This site, on a helix-turn-helix protein from Xanthobacteraceae, poses a problem of mixed chemistry. Its helices and loops set acidic, basic and neutral polar side chains among small nonpolar patches, so a binder must cover hydrocarbon surface without stranding the charges beside it.

Target sequence: MQFPPVSVRQIAAACALLGLTRSELSARAGVEDAILAGLDRAPPDDILIETLRQTLEAAGVDFIDGGAPGVRLRPPPEGLRADQLNASNDG

Starting nanobody (VHH) sequence: QVQLQESGGGLVQAGGSLRLSCAASGRTSNLFIMAWFRQTPGKEREFVAAISLTRGSTLYADSVKGRLTISRGNAKNTVSLQMNVLKPDDTAVYYCAAKLTSDGRVEMYWGQGTQVTVSS

Predicted structure:
Amino acid sequence: MQFPPVSVRQIAAACALLGLTRSELSARAGVEDAILAGLDRAPPDDILIETLRQTLEAAGVDFIDGGAPGVRLRPPPEGLRADQLNASNDG
Amino acid sequence: QVQLQESGGGLVQAGGSLRLSCAASGRTSNLFIMAWFRQTPGKEREFVAAISLTRGSTLYADSVKGRLTISRGNAKNTVSLQMNVLKPDDTAVYYCAAKLTSDGRVEMYWGQGTQVTVSS
């Protein structure tokens, strides 16, 4: 597989965007807080990274690869609702 | 609701081989990891191997490296555990497990287990 894995820095950025603390990530991911506290000190295994990635994607971020790796909040599907000022009809 | 069904357990002589399979069914769209654990009576369930369904990455317990191999099966949401050079210490109930996401949270599901018995 040639795609780089999600980095520890991208995980930290995702938490910041979501407003998640480390203890909240621990609870959502089912990963002990001590393991999360040590992410910068030892390279995490790919199973741990995938668990954290899936947790954070399920919480509402997209991880971005390509020329400028990053993370963004996933836009809500509310575009269909938000701009329909006349949505008082049946639809 | 995910159901996990293990198969392939049995009795084998030391040095022999077995292949376990696990198939996930039900609401499987958010499955991302499948794994094997094992348990002997009187001991805690111990991790054996895991595979990412999205990336194919694997992880093994040190006690099984080089002898046991987890891989994706032929059918979707199926994994196998190839068990070679089996030792009496590998005797255990082997449980399939799976992780999925629901509502921003990781949930873990377990199979019923399949007995592997390695005779000396």
């Amino acid at each position: 597989m040639q795609f780089p894995p999600v980095s520890v820095r991208q995980i930290a950025a995702a938490c910041a965007l979501l407003g998640l603390t480390r203890s909240e990530l621990s609870a959502r991911a089912g990963v002990e807080d001590a393991i999360l506290a040590g992410l910068d000190r030892a390279p995490p295994d790919d199973i741990l990274i995938e668990t954290l990635r899936q947790t954070l994607e399920a919480a509402g971020v997209d991880f971005i690869d390509g020329g400028a790796p990053g993370v963004r909040l996933r836009p809500p599907p509310e575009g269909l609702r938000a701009d329909q000022l006349n949505a008082s009809n049946d639809g | 609701q995910v159901q996990l069904q293990e198969s392939g357990g049995g009795l084998v002589q030391a040095g022999g081989s077995l292949r376990l399979s696990c198939a996930a069914s039900g609401r499987t769209s958010n499955l991302f990891i499948m794994a094997w654990f094992r348990q002997t009576p009187g001991k805690e369930r111990e991790f054996v191997a895991a595979i990412s369904l999205t990336r194919g990455s694997t992880l093994y317990a040190d006690s099984v490296k080089g002898r046991l191999t987890i891989s994706r099966g032929n059918a979707k949401n199926t994994v196998s555990l190839q068990m070679n050079v089996l030792k009496p210490d590998d005797t255990a109930v082997y449980y399939c497990a799976a992780k999925l996401t629901s509502d921003g949270r990781v949930e873990m599901y377990w199979g019923q287990g399949t007995q592997v018995t390695v005779s000396s």

Numbering is sequential along each chain and follows no antibody scheme. All structures and effects described here are computed predictions, and none was measured in a laboratory.

At the start, the nanobody's CDR1 and CDR2 loops meet the target helix bearing Asp46, Ile47, Glu50, Thr51 and Gln54. CDR3 extends the interface to target Ala58, Arg28 and Ala29. Each variant mutates the nanobody and is compared with the best design so far.

## Variant 1: Gly104Glu

Gly104Glu greatly reduces predicted binding. The CDR3 glycine only grazes target Arg28 and Ala58, and the variant has no reliable pose. Glutamate could in principle pair with the arginine, but this position may need glycine's small size or backbone freedom.

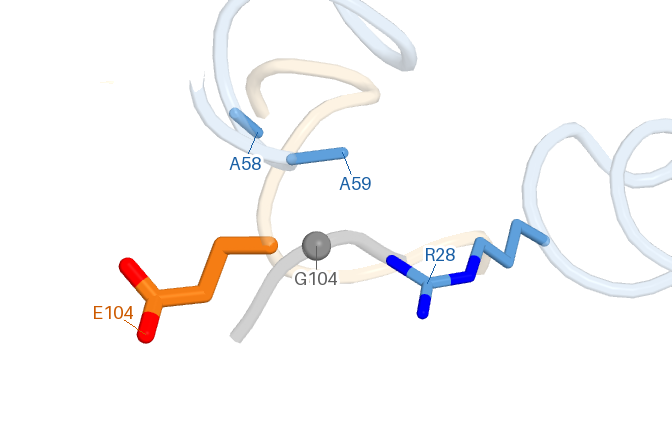
Gly104Glu is overlaid on the earlier pose near target Arg28, Ala58 and Ala59, with the old side chain gray, the new one orange and target residues blue. The close-ups each come from a single predicted structure, whose polar contacts are dashed; a bond that most other predictions lack is treated as absent in the text.

## Variant 2: Thr58Leu

With Thr58Leu, predicted binding is reduced. Neither residue at this CDR2 position touches the target consistently, so the contacts do not explain the loss.

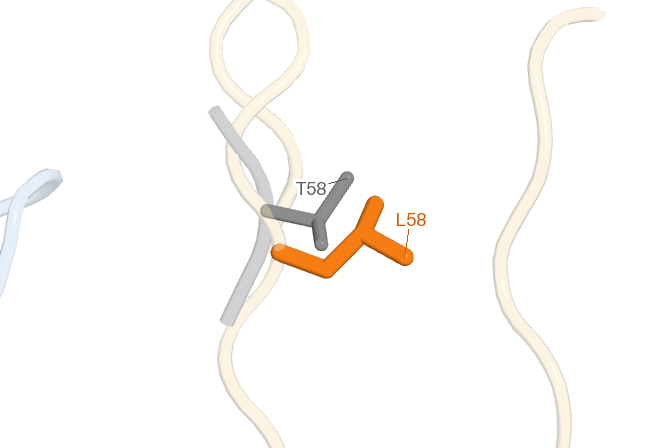
Thr58Leu is shown with no target residue near enough to draw.

## Variant 3: Phe32Leu/Ala50Tyr

Phe32Leu/Ala50Tyr sharply reduces predicted binding. In the starting design, Phe32 of CDR1 lies across target Glu50, Thr51 and Gln54, and Ala50 of CDR2 meets target Ile47. No dependable pose remains. Leucine may cover too little of the helix, or tyrosine may crowd the isoleucine.

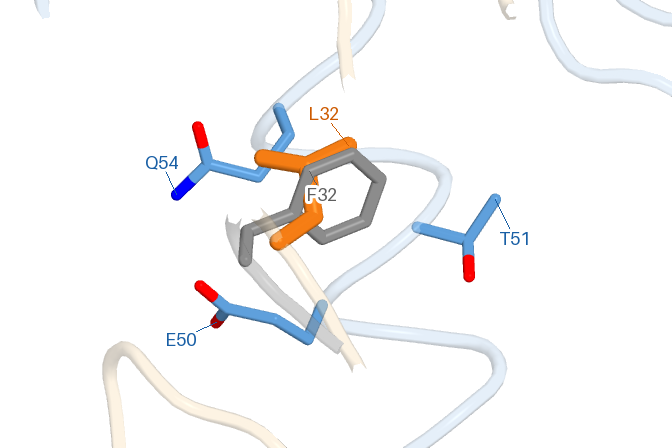
Phe32Leu is overlaid on the earlier pose beside target Glu50, Thr51 and Gln54.

## Variant 4: Ser57Ala/Thr101His

For Ser57Ala/Thr101His, predicted binding is strongly reduced. Ser57 of CDR2 hydrogen-bonds to target Asp46, while Thr101 of CDR3 rests against target Gln54 and Ala58. The variant cannot be placed with confidence. Alanine lacks the hydroxyl and histidine adds a bulky ring, and either could be responsible.

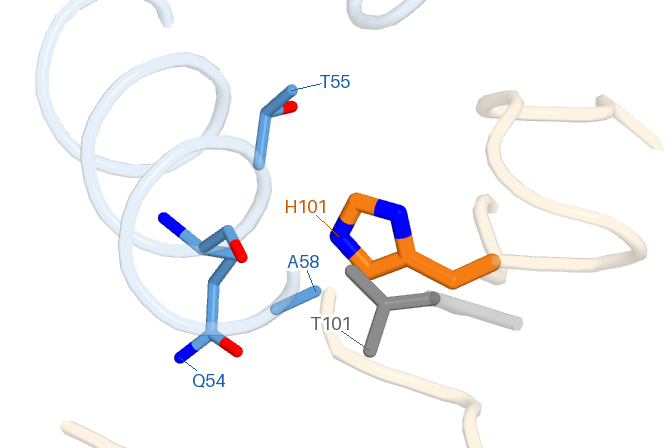
Thr101His is shown with target Gln54, Thr55 and Ala58.

## Variant 5: Arg105Tyr

Arg105Tyr improves predicted binding. The CDR3 arginine lies against target Arg28, and tyrosine keeps this contact while adding target Ala27. A neutral ring probably suits the spot because it covers more of the helix without placing two positive charges together. This variant becomes the best design so far.

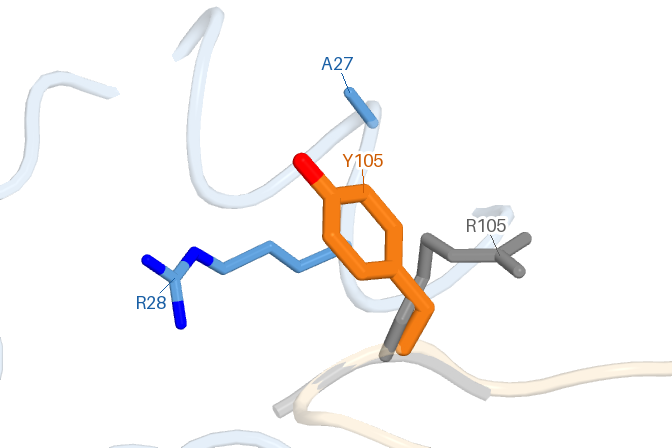
Arg105Tyr is shown beside target Ala27 and Arg28.

## Variant 6: Lys99Ser

Lys99Ser leaves predicted binding reduced. The CDR3 lysine donates a hydrogen bond to target Thr51, whereas serine makes no lasting contact and is presumably too short. Nanobody Phe32 also loses its contact with target Glu50.

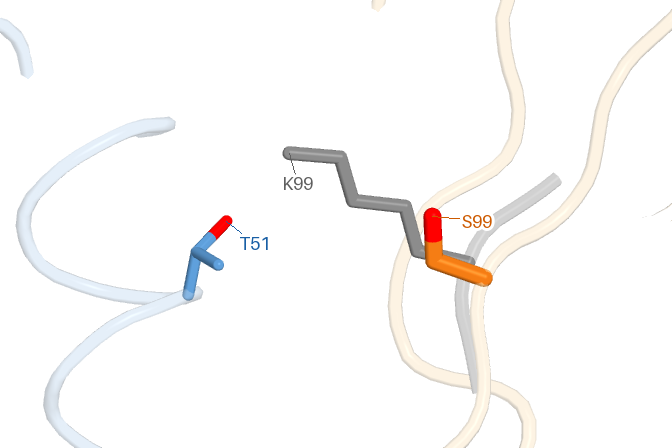
Lys99Ser is shown with target Thr51.

## Variant 7: Ile33Glu/Arg55Lys

Under Ile33Glu/Arg55Lys, predicted binding is reduced. In CDR1, glutamate trades isoleucine's packing on target Ile47 and Glu50 for a hydrogen bond to target Thr51. In CDR2, lysine touches target Glu50 but loses arginine's hydrogen bond to the target Phe3 backbone and its contact with Pro5.

Elsewhere, nanobody Ser57 releases target Asp46 and nanobody Phe32 leaves target Glu50, although the Gly104 backbone gains a hydrogen bond to target Arg28. The new bonds apparently fail to repay these losses.

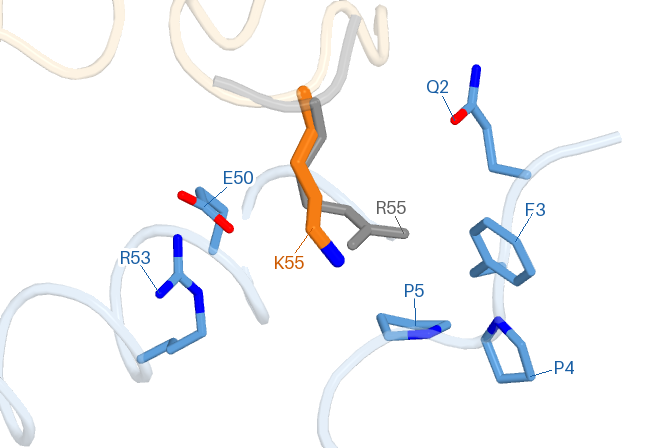
Arg55Lys is shown among target Phe3, Pro5, Glu50 and Arg53.

## Variant 8: Ser57Tyr

Ser57Tyr leaves predicted binding essentially unchanged. Tyrosine gives up serine's hydrogen bond to target Asp46 but still packs there, and it reaches target Pro5 and hydrogen-bonds to the Phe3 backbone. Nanobody Arg55 loses target Pro5, so gains and losses may cancel. Serine is retained.

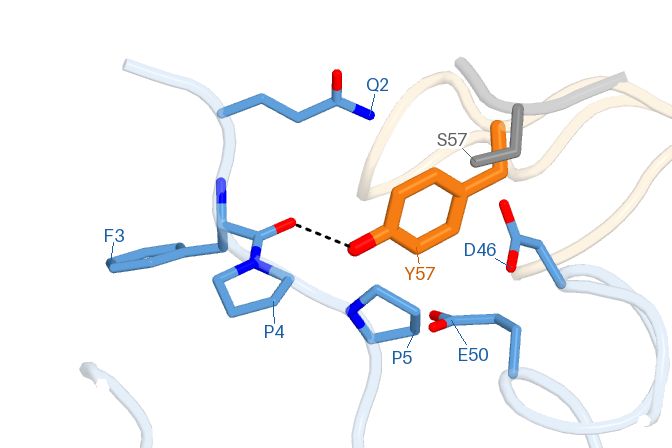
Ser57Tyr is shown near target Phe3, Pro5 and Asp46.

## Variant 9: Thr101Ile/Glu107Lys

With Thr101Ile/Glu107Lys, predicted binding is improved. Isoleucine keeps threonine's contact with target Gln54 but not with Ala58, and position 107, also in CDR3, makes no persistent contact as either residue. The contacts do not account for the gain. Greater hydrophobicity or the charge reversal near an acidic site could contribute. Both mutations join Tyr105 in the best design so far.

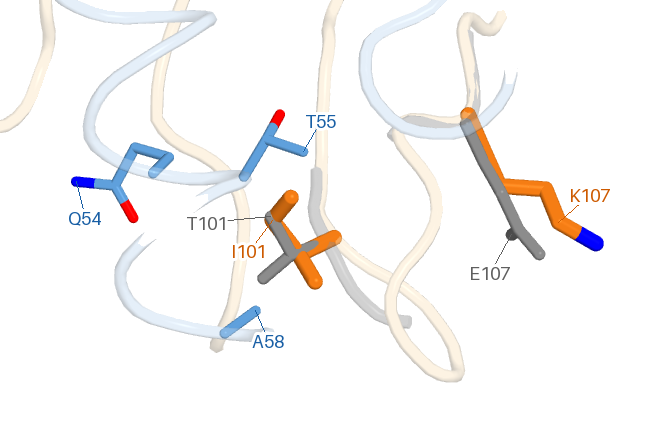
Thr101Ile/Glu107Lys is shown with target Gln54, Thr55 and Ala58.

## Variant 10: Phe32Tyr/Gly104Pro

Phe32Tyr/Gly104Pro reduces predicted binding severely, and no credible pose emerges. Tyrosine adds a hydroxyl to the ring covering target Glu50, Thr51 and Gln54. Proline constrains CDR3 where glycine skims target Arg28, Thr55 and Ala58. The result fits a need for glycine at 104 but does not isolate it.

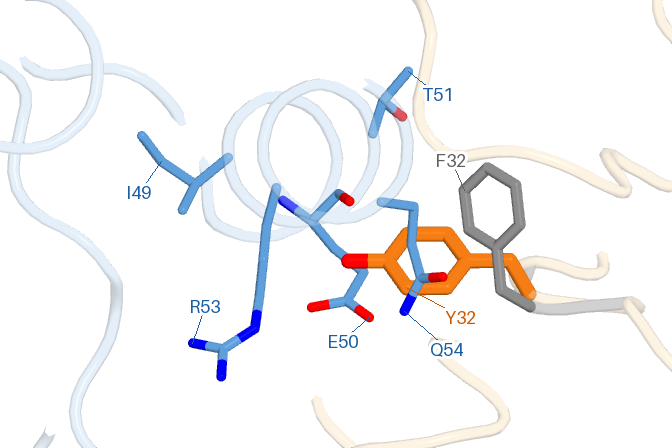
Phe32Tyr is overlaid on the earlier pose near target Glu50, Thr51 and Gln54.

## Variant 11: Ile33Val

After Ile33Val, predicted binding is about the same. The shorter side chain loses target Glu50 but still meets target Ile47, which suggests that this nonpolar contact matters more. Isoleucine stays.

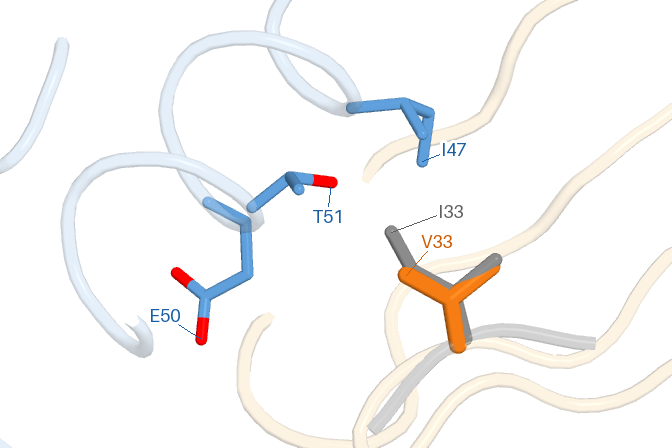
Ile33Val is shown with target Ile47, Glu50 and Thr51.

## Variant 12: Ser52Asp/Leu59Phe

Ser52Asp/Leu59Phe reduces predicted binding. In CDR2, Ser52 only brushes target Ile47 and Glu50, whereas aspartate presses a like charge against that glutamate. Phenylalanine keeps leucine's contact with target Ile47 but shifts from Asp45 to Asp46, which nanobody Ser57 no longer touches. Nanobody Arg55 exchanges packing on target Glu50 for a salt bridge. Repulsion between the acids is a plausible cause, though phenylalanine may share in the loss.

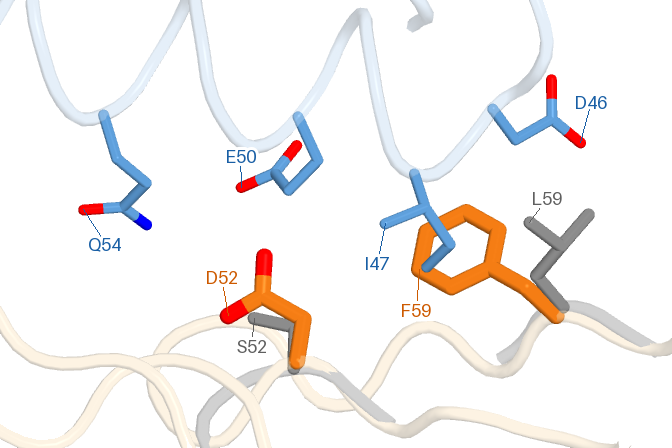
Ser52Asp/Leu59Phe is shown near target Asp46, Ile47 and Glu50, with the old binder overlaid on the new pose.

## Variant 13: Arg55Gln/Ile101Tyr

For Arg55Gln/Ile101Tyr, predicted binding is greatly reduced, and the nanobody docks differently. Arg55 links target Phe3, Pro5 and Glu50, despite lying near target Arg53. Glutamine instead meets target Asp45 and Asp46, hydrogen-bonding to the latter's backbone. Position 101 moves from target Gln54 to Phe3, Pro4 and Pro5. Either the missing arginine or the larger ring could disfavor the original pose.

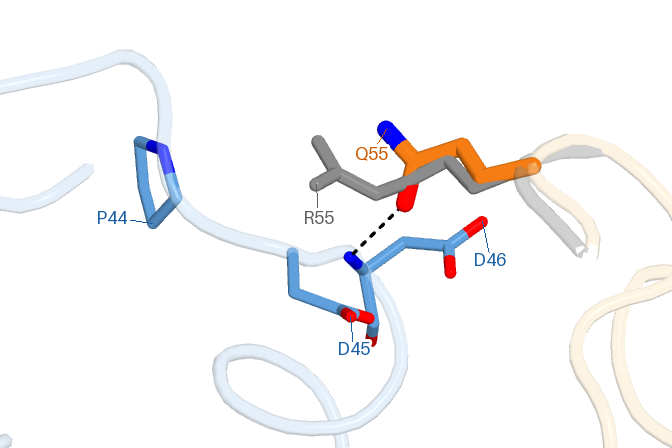
Arg55Gln is shown near target Pro44, Asp45 and Asp46, with the old binder overlaid on the new pose.

## Variant 14: Ser102Glu

Ser102Glu produces no appreciable change in predicted binding. Neither CDR3 residue engages the target consistently, which may be why the charge is tolerated. The mutation is not carried forward.

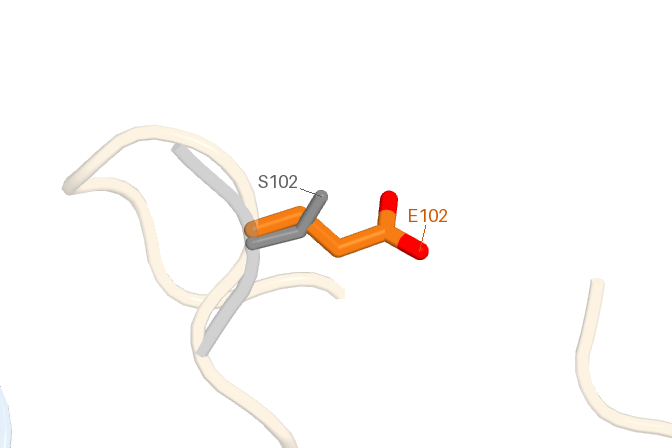
Ser102Glu is shown with no target residue within drawing range.

## Variant 15: Ser57Asp/Tyr105Arg

With Ser57Asp/Tyr105Arg, predicted binding is steeply reduced and the pose becomes uncertain. Aspartate replaces a serine lying against target Asp46, and arginine replaces the ring covering target Ala27 and Arg28. Each could bring like charges together, and the second reverses an earlier gain.

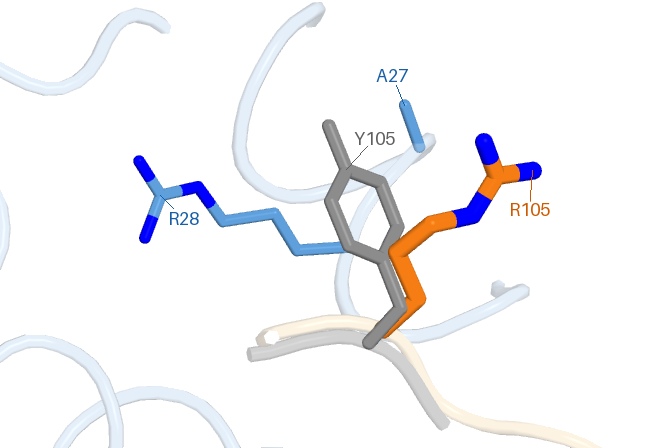
Tyr105Arg is overlaid on the earlier pose beside target Ala27 and Arg28.

## Variant 16: Thr54Tyr/Leu59Arg

Thr54Tyr/Leu59Arg leaves predicted binding largely unchanged. In CDR2, tyrosine swaps threonine's hydrogen bond to target Glu50 for packing on target Gln54. Arginine preserves leucine's contacts with target Asp45 and Ile47 and adds a salt bridge to Asp45, while nanobody Arg55 loses target Pro5. These changes may offset one another, and neither mutation is kept.

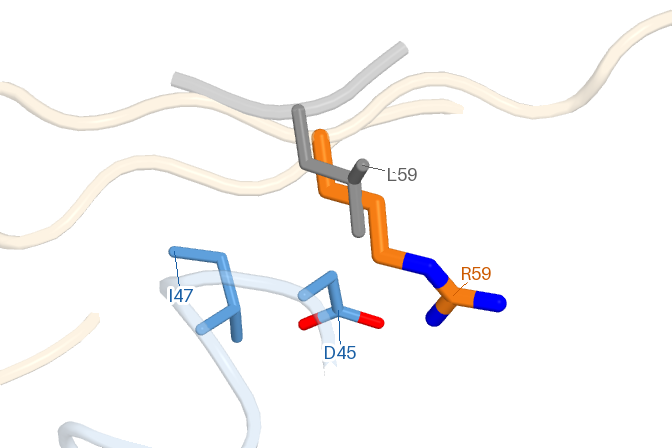
Leu59Arg is shown with target Asp45 and Ile47.

## Variant 17: Phe32Tyr/Ile33Trp

Phe32Tyr/Ile33Trp greatly reduces predicted binding, leaving no trustworthy pose. Both mutations enlarge CDR1 residues that already lie against the target helix, Phe32 at Glu50, Thr51 and Gln54, and Ile33 at Ile47 and Glu50. Crowding is a reasonable inference, although neither mutation is tested alone.

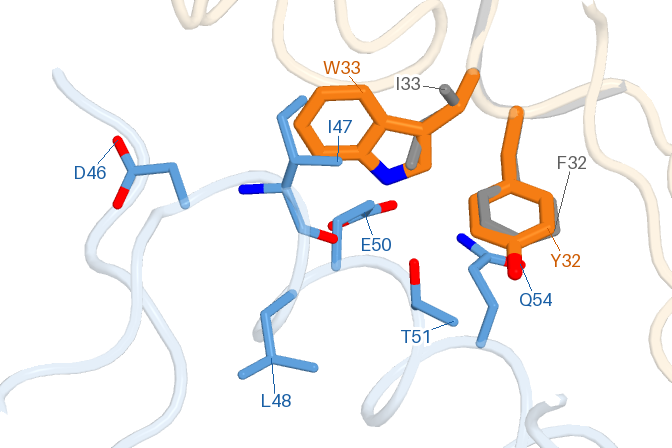
Phe32Tyr/Ile33Trp is overlaid on the earlier pose near target Ile47, Glu50, Thr51 and Gln54.

## The overall best design

The best design is variant 9, carrying Thr101Ile/Arg105Tyr/Glu107Lys, all in CDR3. Its modelled interface is confident, and its predicted binding is improved over the start.

Final sequence: QVQLQESGGGLVQAGGSLRLSCAASGRTSNLFIMAWFRQTPGKEREFVAAISLTRGSTLYADSVKGRLTISRGNAKNTVSLQMNVLKPDDTAVYYCAAKLISDGYVKMYWGQGTQVTVSS

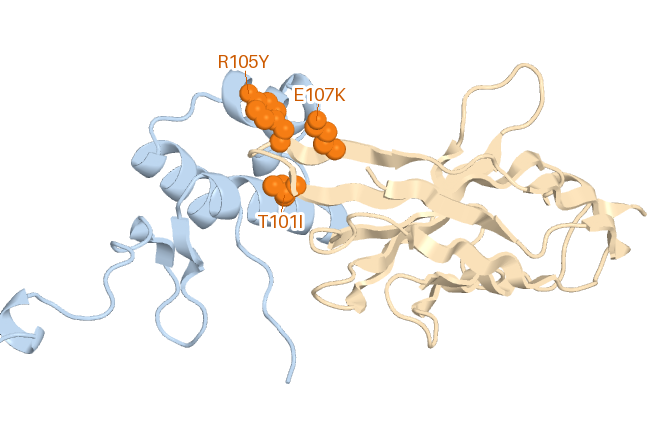
The final complex is shown with the target pale blue, the nanobody pale orange and the mutated side chains as orange spheres.

## What the target asks of a binder

The predictions favor nonpolar cover on the target helix from Ile47 to Gln54, supplied by nanobody Phe32, Ala50, Leu59 and isoleucine or valine at 33. Hydrogen bonds border it, with nanobody Lys99 reaching target Thr51, Arg55 the target Phe3 backbone, and Thr54 target Glu50. Serine or tyrosine at 57 serves beside target Asp46.

At target Ala27 and Arg28, tyrosine is favored over arginine at 105, next to a backbone hydrogen bond from nanobody Val106 to Arg28. Ile101 and Lys107 are favored as a pair.

The predictions argue against shortening Lys99 to serine, replacing Gly104 or placing leucine at 58. More tentatively, since the evidence comes from paired mutations, they disfavor replacing Phe32 or Arg55, putting large rings at 33, 50 or 101, and setting acidic side chains beside target Asp46 or Glu50.